Our target was a transcriptional regulator of the Lrp/AsnC family from Falsirhodobacter, possibly just one domain of it. The site ran from a helix through a loop into a strand, took in part of a second helix, and mixed charged side chains with hydrophobic ones.

The target sequence: MICVFVQFRCAPGKTYEVADAIYDREVVSELYSTSGEWDLMAKVYIPEGSDVGHWLSERLFDIPHIQRTLTTMTFKAF

The starting antibody Fv: VH: QVQLQETGGGLVQPGASMKLSCKASGFEYDFQRMYWVRQRPGQGLEWVAWINLEIGLTDYNDKVKGRATITRDTSSNTAYLQMSSLTSEDTAVYYCARRQRGLAYWGQGTTVTVSS VL: DIVLTQTPLTLPVSPGQRATISCRASQSLYRIFGNLLQWYQQKPGQPPKLLVYWASRLASGVPARFSGSGSGTDFTLTIHPVEPEDFATYFCQQANFKSMTFGGGTKLEIK

The predicted pose of the binder on its target:
């Protein structure tokens, strides 16, 4: 499996609702609220050989009130 | 018609192994987790393990780590719980469950009795 | 791990009265989407039934006489008025992304 980090920018006042929906999908291993440009950060494990963008879109990015996302790929943990 | 069905319970001898099955049907998402929860006679509920049915990620209660293995068959939406080195402490009703906010869906349970 | 302690172990009440069941966590259950605390009802020979999720939200089809409250480490389930079908055992439960634990249970008994 590969590990990616996904950051979410939510519609004003909707961060709680988006976090609730993300949690309920059971595809993330960790979820945090964050300060600054982004509202939420998730750690996600994805099957190797997957189209990462498509996989995330089918399972997470259909959630209402997500305005922007940033996916950071990882290759090796130290 | 959302359903969870456990099978594989019965009487087993101490030190033996067991394999329980949980078949899911009618669920909207195939990528969510299947949970195993057990209940000893006259006692409370104890989480045993979960598996993500799509990707096969697992986790276990420390009390069963090293002697429990959870697997799945994605073509049949079935999860399996294997446990070895059974003792009387493993005598329980074993439920499988799925989450929708909390554990909203439960099977009827399968009873494992470990006799001395 | 998080330990959940329920009190009382047995709660005798009459139909029509109020029942209050307590659950205390060994550490805070508050997270970004609220308190990760559930309540279940279980009758003999049946699987548990989800009543309340995230401390205070009623599961689908649960009567309004059930309510959950609390925050952090101290939580309650209230039944008012108690109906004859409510005599059962009640469990609190916490879950995070990895594991879950249950309280020891409270048996609601007639009288």
């Amino acid at each position: 499996m590969i590990c990616v980090f996904v950051q979410f920018r939510c519609a004003p006042g909707k961060t709680y609702e988006v976090a609730d929906a993300i949690y309920d999908r059971e595809v993330v291993s960790e979820l945090y609220s964050t300060s600054g440009e982004w509202d939420l950060m998730a750690k996600v494990y994805i099957p190797e050989g997957s189209d990462v963008g498509h996989w995330l879109s089918e399972r997470l990015f259909d959630i209402p009130h997500i305005q922007r996302t940033l996916t950071t790929m990882t290759f090796k943990a130290f | 018609q959302v359903q969870l069905q456990e099978t594989g319970g019965g009487l087993v001898q101490p030190g033996a192994s067991m394999k329980l099955s949980c078949k899911a049907s009618g669920f909207e998402y195939d990528f969510q987790r299947m949970y195993w929860v057990r209940q000893r006679p006259g006692q409370g509920l104890e989480w045993v393990a979960w598996i993500n049915l799509e990707i096969g990620l697992t986790d276990y209660n420390d009390k069963v780590k090293g002697r429990a293995t959870i697997t799945r068959d994605t073509s049949s939406n079935t999860a399996y719980l294997q446990m070895s080195s059974l003792t009387s402490e493993d005598t329980a009703v074993y439920y499988c469950a799925r989450r929708q906010r909390g554990l909203a869906y439960w099977g009827q349970g399968t009873t494992v009795t470990v006799s001395s | 791990d998080i330990v959940l302690t329920q009190t009382p172990l047995t709660l005798p009440v009459s139909p029509g009265q109020r029942a209050t069941i307590s659950c205390r966590a060994s550490q805070s259950l508050y997270r970004i989407f609220g308190n990760l605390l559930q309540w279940y009802q279980q009758k003999p020979g049946q699987p548990p039934k989800l009543l309340v999720y995230w401390a205070s939200r009623l599961a689908s089809g649960v009567p309004a006489r059930f309510s959950g409250s609390g925050s952090g480490t101290d939580f309650t389930l209230t039944i008012h008025p108690v109906e004859p079908e409510d005599f059962a055992t009640y469990f609190c439960q916490q879950a995070n992304f990895k594991s879950m634990t249950f309280g020891g249970g409270t048996k609601l008994e007639i009288k």

All structures and outcomes here were computed predictions, never checked by experiment. Each chain was numbered sequentially; binder residues are marked VH or VL, and the rest are the target's. Each trial was built on, and compared with, the best design so far, the template.

Trial 1 changed R to Y at VH position 33, and this variant was predicted to bind far less tightly. The arginine had packed against E26 and made a backbone hydrogen bond to it. With tyrosine, no reliable complex emerged; perhaps a rigid, neutral ring suited that acidic neighbour poorly.

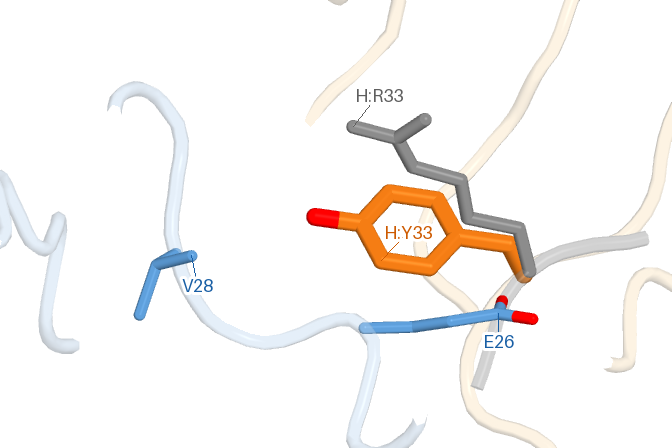
R to Y at VH 33 beside E26 and V28, with the old side chain gray, the new one orange and target residues blue. Here and below, any dashes link polar atoms that lie close in one sampled model; a bond that most other predictions lack is treated as absent in the text.

Trial 2 combined R to K at VH 33, I to V at VH 55 and L to I at VH 57. The binder was expected to attach far less firmly. These positions had touched E26, M1, P47 and Y45. Each substitution was conservative, yet together they left the binding mode uncertain.

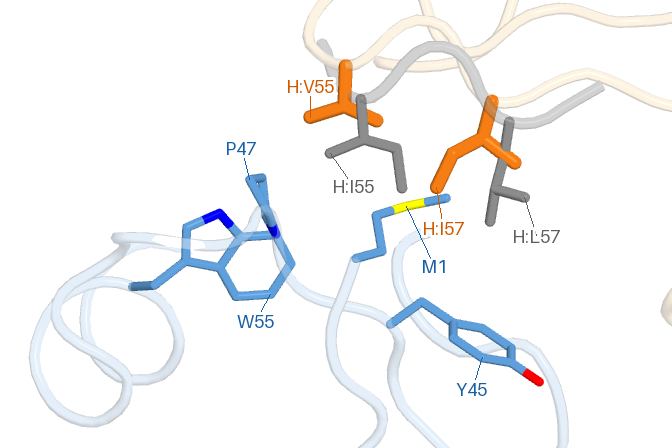
I to V at VH 55 and L to I at VH 57, laid onto the earlier pose, with M1, Y45 and P47.

Trial 3 paired E to D at VH 54 with L to I at VL 36. It performed better in prediction and became the template. The shorter acid kept the salt bridge to R59, VL 36 gave up a marginal contact with Y23, and VH Y29 gained a hydrogen bond to R25. That bond may have helped, but neither substitution could be credited alone.

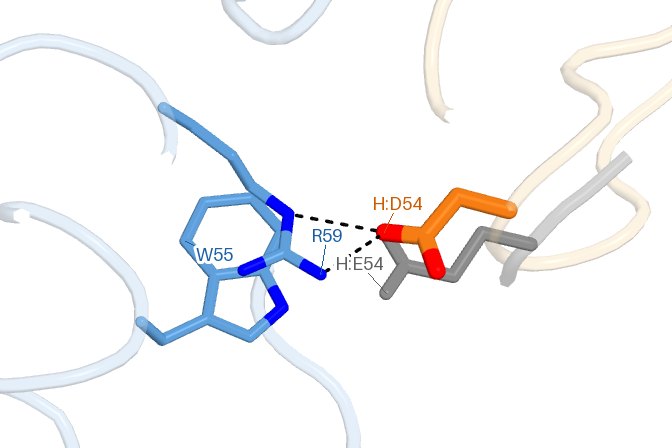
E to D at VH 54, with W55 and R59.

Trial 4, R to K at VH 101, produced about equivalent modelled binding, so the template stayed. Lysine kept both the backbone hydrogen bond and the salt bridge to D24, and also paired with D20. Apparently either base suited this acidic patch.

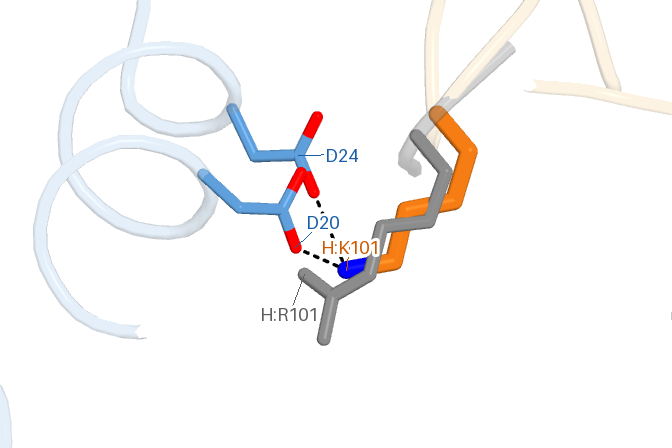
R to K at VH 101, with D20 and D24.

Under trial 5, F to Y at VH 31, the predicted interface became weaker. Phenylalanine had lain against R25, V27 and R59. Tyrosine kept only the latter two, and VH Y29 lost its hydrogen bond to R25, suggesting that the added hydroxyl disturbed the fit.

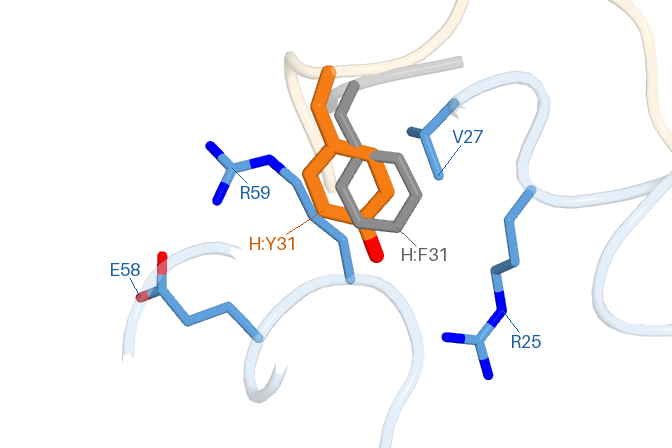
F to Y at VH 31, with R25, V27 and R59.

Trial 6 made R to K at VH 33 and R to Q at VL 57, and computed binding deteriorated sharply. The arginines had engaged E26 and D20, respectively, and the variant found no dependable placement. Every replacement of VH R33 had now gone badly, though lysine was never tried alone.

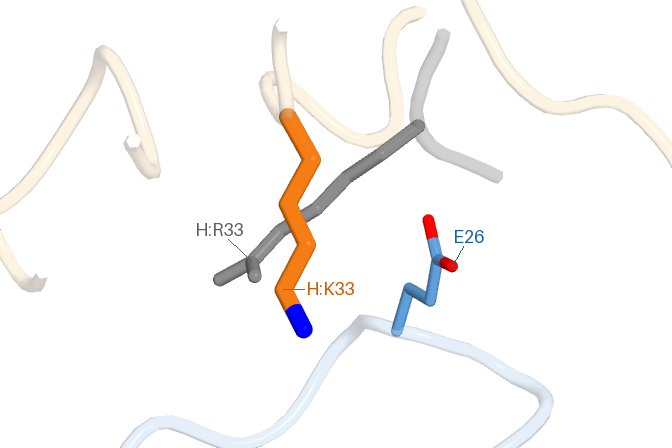
R to K at VH 33, with E26.

Trial 7 changed three VL positions: Y to K at 53, R to T at 57 and F to Y at 97. This variant was predicted to bind less tightly. VL 53 made no lasting contact either way, while VL 57 lost its salt bridge to D20, although VH R101 gained one. At VL 97, tyrosine kept Y23 and V28 but let go of S29, E30 and L31. Either loss could have mattered.

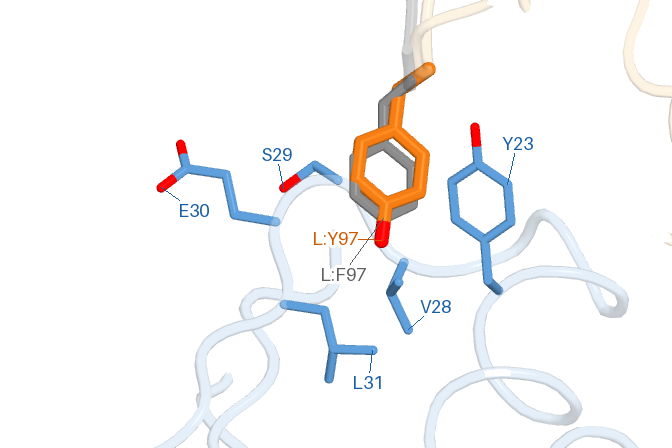
F to Y at VL 97, with Y23 and V28 through L31.

Carrying D to E at VH 54 and F to I at VL 97, the trial 8 binder was expected to attach less firmly. The bridge to R59 survived, but isoleucine missed V28 and L31. A smaller, branched side chain plausibly covered less of this surface, though undoing the earlier VH substitution may also have contributed.

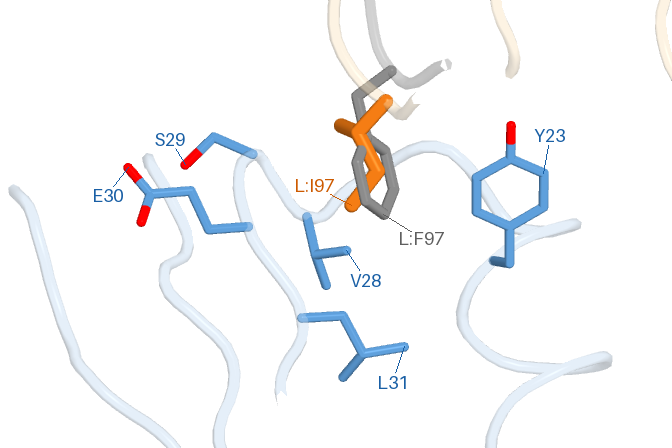
F to I at VL 97, with Y23 and V28 through L31.

Trial 9, Y to E at VH 35 with F to H at VL 97, performed far worse in prediction. No credible complex remained to inspect. An acid had replaced a hydrogen-bond partner of E26, inviting repulsion, and a smaller, polar ring had replaced the phenylalanine. Either might have been responsible.

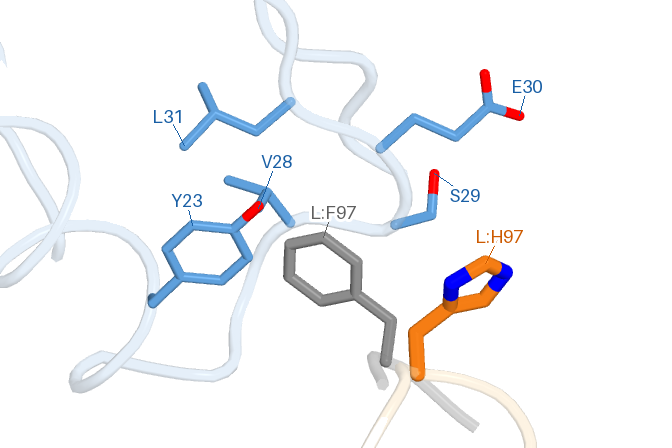
F to H at VL 97, laid onto the earlier pose, with Y23 and V28 through L31.

Trial 10, F to H at VH 31, produced looser modelled binding. Like tyrosine, histidine held V27 and R59 but lost R25, and VH Y29 came away from R25 too. This spot seemed to prefer a wholly nonpolar ring.

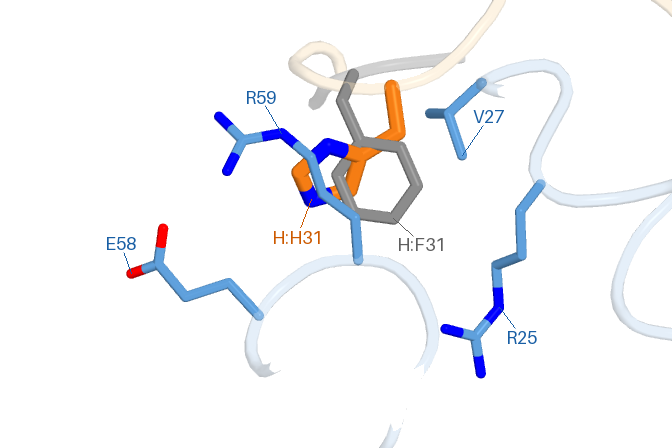
F to H at VH 31, with R25, V27 and R59.

Under trial 11, F to L at VH 31 with Y to F at VL 53, the predicted interface became much weaker, with no trustworthy pose. Since VL 53 had made no regular target contact, losing the flat ring against R25, V27 and R59 was the likelier cause, though not an isolated one.

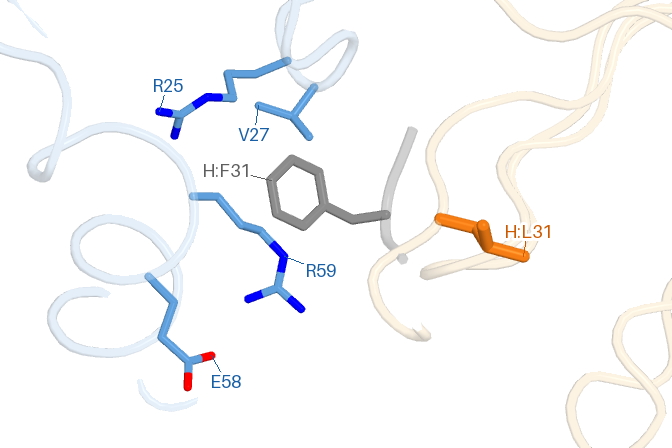
F to L at VH 31, with R25, V27 and R59.

In trial 12, D to K at VH 54, computed binding deteriorated greatly. Both acids at this position had paired with R59. Lysine presumably turned attraction into repulsion, and the complex could no longer be placed with confidence.

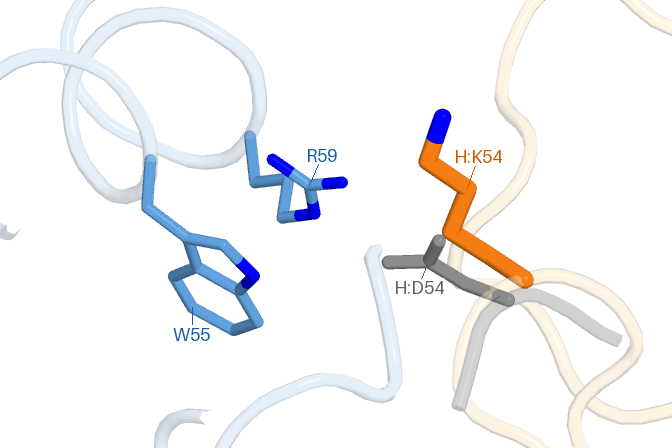
D to K at VH 54, laid onto the earlier pose, with W55 and R59.

Trial 13 changed R to N at VH 99. This variant was predicted to bind more tightly and became the template. Arginine had contacted Y23 and E26 and formed a salt bridge with D24. Asparagine kept E26 and hydrogen-bonded to both the backbone and side chain of D24, while VH Y35 gained packing against E26, and VL W54 against D24. A compact amide apparently allowed a snugger fit, worth more than the ion pair.

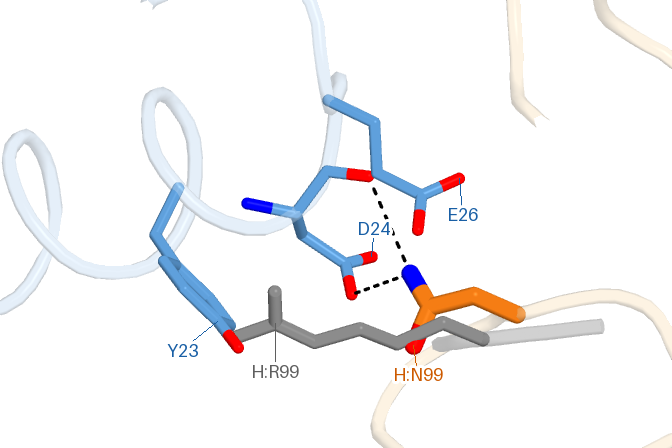
R to N at VH 99, with Y23, D24 and E26.

Carrying R to F at VL 31 and I to L at VL 32, the trial 14 binder was expected to attach about as firmly, and the template stayed. Phenylalanine only grazed L31, while leucine added A19, Y32 and L40 to the existing contacts with L31 and S33. Why the wider coverage brought no gain was unclear.

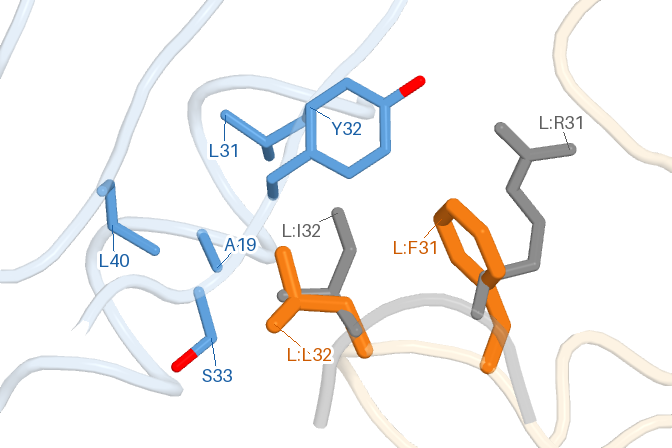
R to F at VL 31 and I to L at VL 32, with A19, L31, Y32, S33 and L40.

Trial 15 combined I to R at VH 55, R to T at VH 101 and F to L at VL 33. It performed far worse in prediction, with no settled binding mode. It put a charge where isoleucine had met the nonpolar M1 and P47, removed one beside D24, and took a ring away from A19. Their separate effects were unknown.

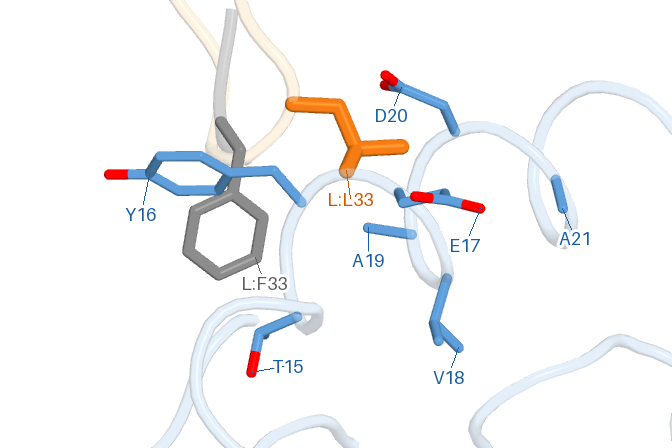
F to L at VL 33, laid onto the earlier pose, with Y16, A19 and D20.

Trial 16 made Q to D at VH 100, R to F at VL 31 and S to T at VL 56. It produced tighter modelled binding and became the template. Where arginine had made no stable contact, phenylalanine now lay against Y23 and L31, and the retained VL I32 gained Y16, A19 and L40. VL 56 stayed off the target, and the new aspartate sat near D24, a like charge. Hydrophobic packing perhaps outweighed that repulsion, but no substitution was isolated.

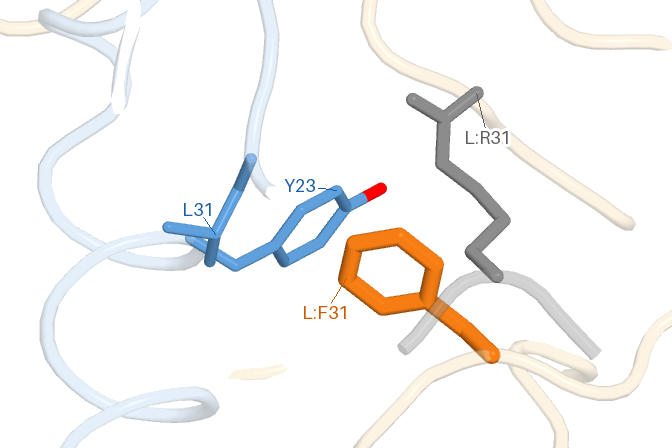
R to F at VL 31, with Y23 and L31.

That design was the best overall, predicted to bind far better than the start. It carried forward VH D54, N99 and D100, and VL F31, I36 and T56.

Its sequence: VH: QVQLQETGGGLVQPGASMKLSCKASGFEYDFQRMYWVRQRPGQGLEWVAWINLDIGLTDYNDKVKGRATITRDTSSNTAYLQMSSLTSEDTAVYYCARNDRGLAYWGQGTTVTVSS VL: DIVLTQTPLTLPVSPGQRATISCRASQSLYFIFGNILQWYQQKPGQPPKLLVYWATRLASGVPARFSGSGSGTDFTLTIHPVEPEDFATYFCQQANFKSMTFGGGTKLEIK

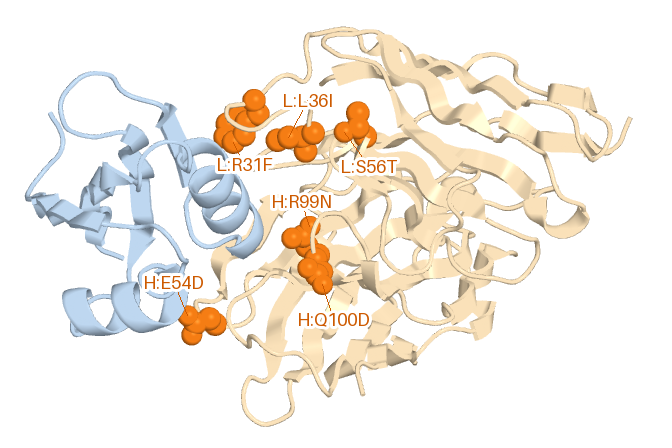
The final complex, with the target pale blue, the binder pale orange and side chains that differ from the start as orange spheres.

So what did this target want? Around D24 and E26, the predictions favored hydrogen bonds from VH R33, Y35 and N99, with a basic residue at VH 101. They favored phenylalanine at VH 31, against R25, V27 and R59, and an acid at VH 54, facing R59. Less directly, since these substitutions came in groups, they favored nonpolar cover: VH I55 on M1 and P47, VL F97 across Y23 and V28 through L31, and VL F31, I32 and F33 over the surface around A19, Y23 and L31.

They argued against a positive charge facing R59, against replacing VH R33, and against polar or non-aromatic substitutes for VH F31 and, more tentatively, VL F97. Nor was a salt bridge always the best choice: at VH 99, a small neutral amide gave the better predicted binding.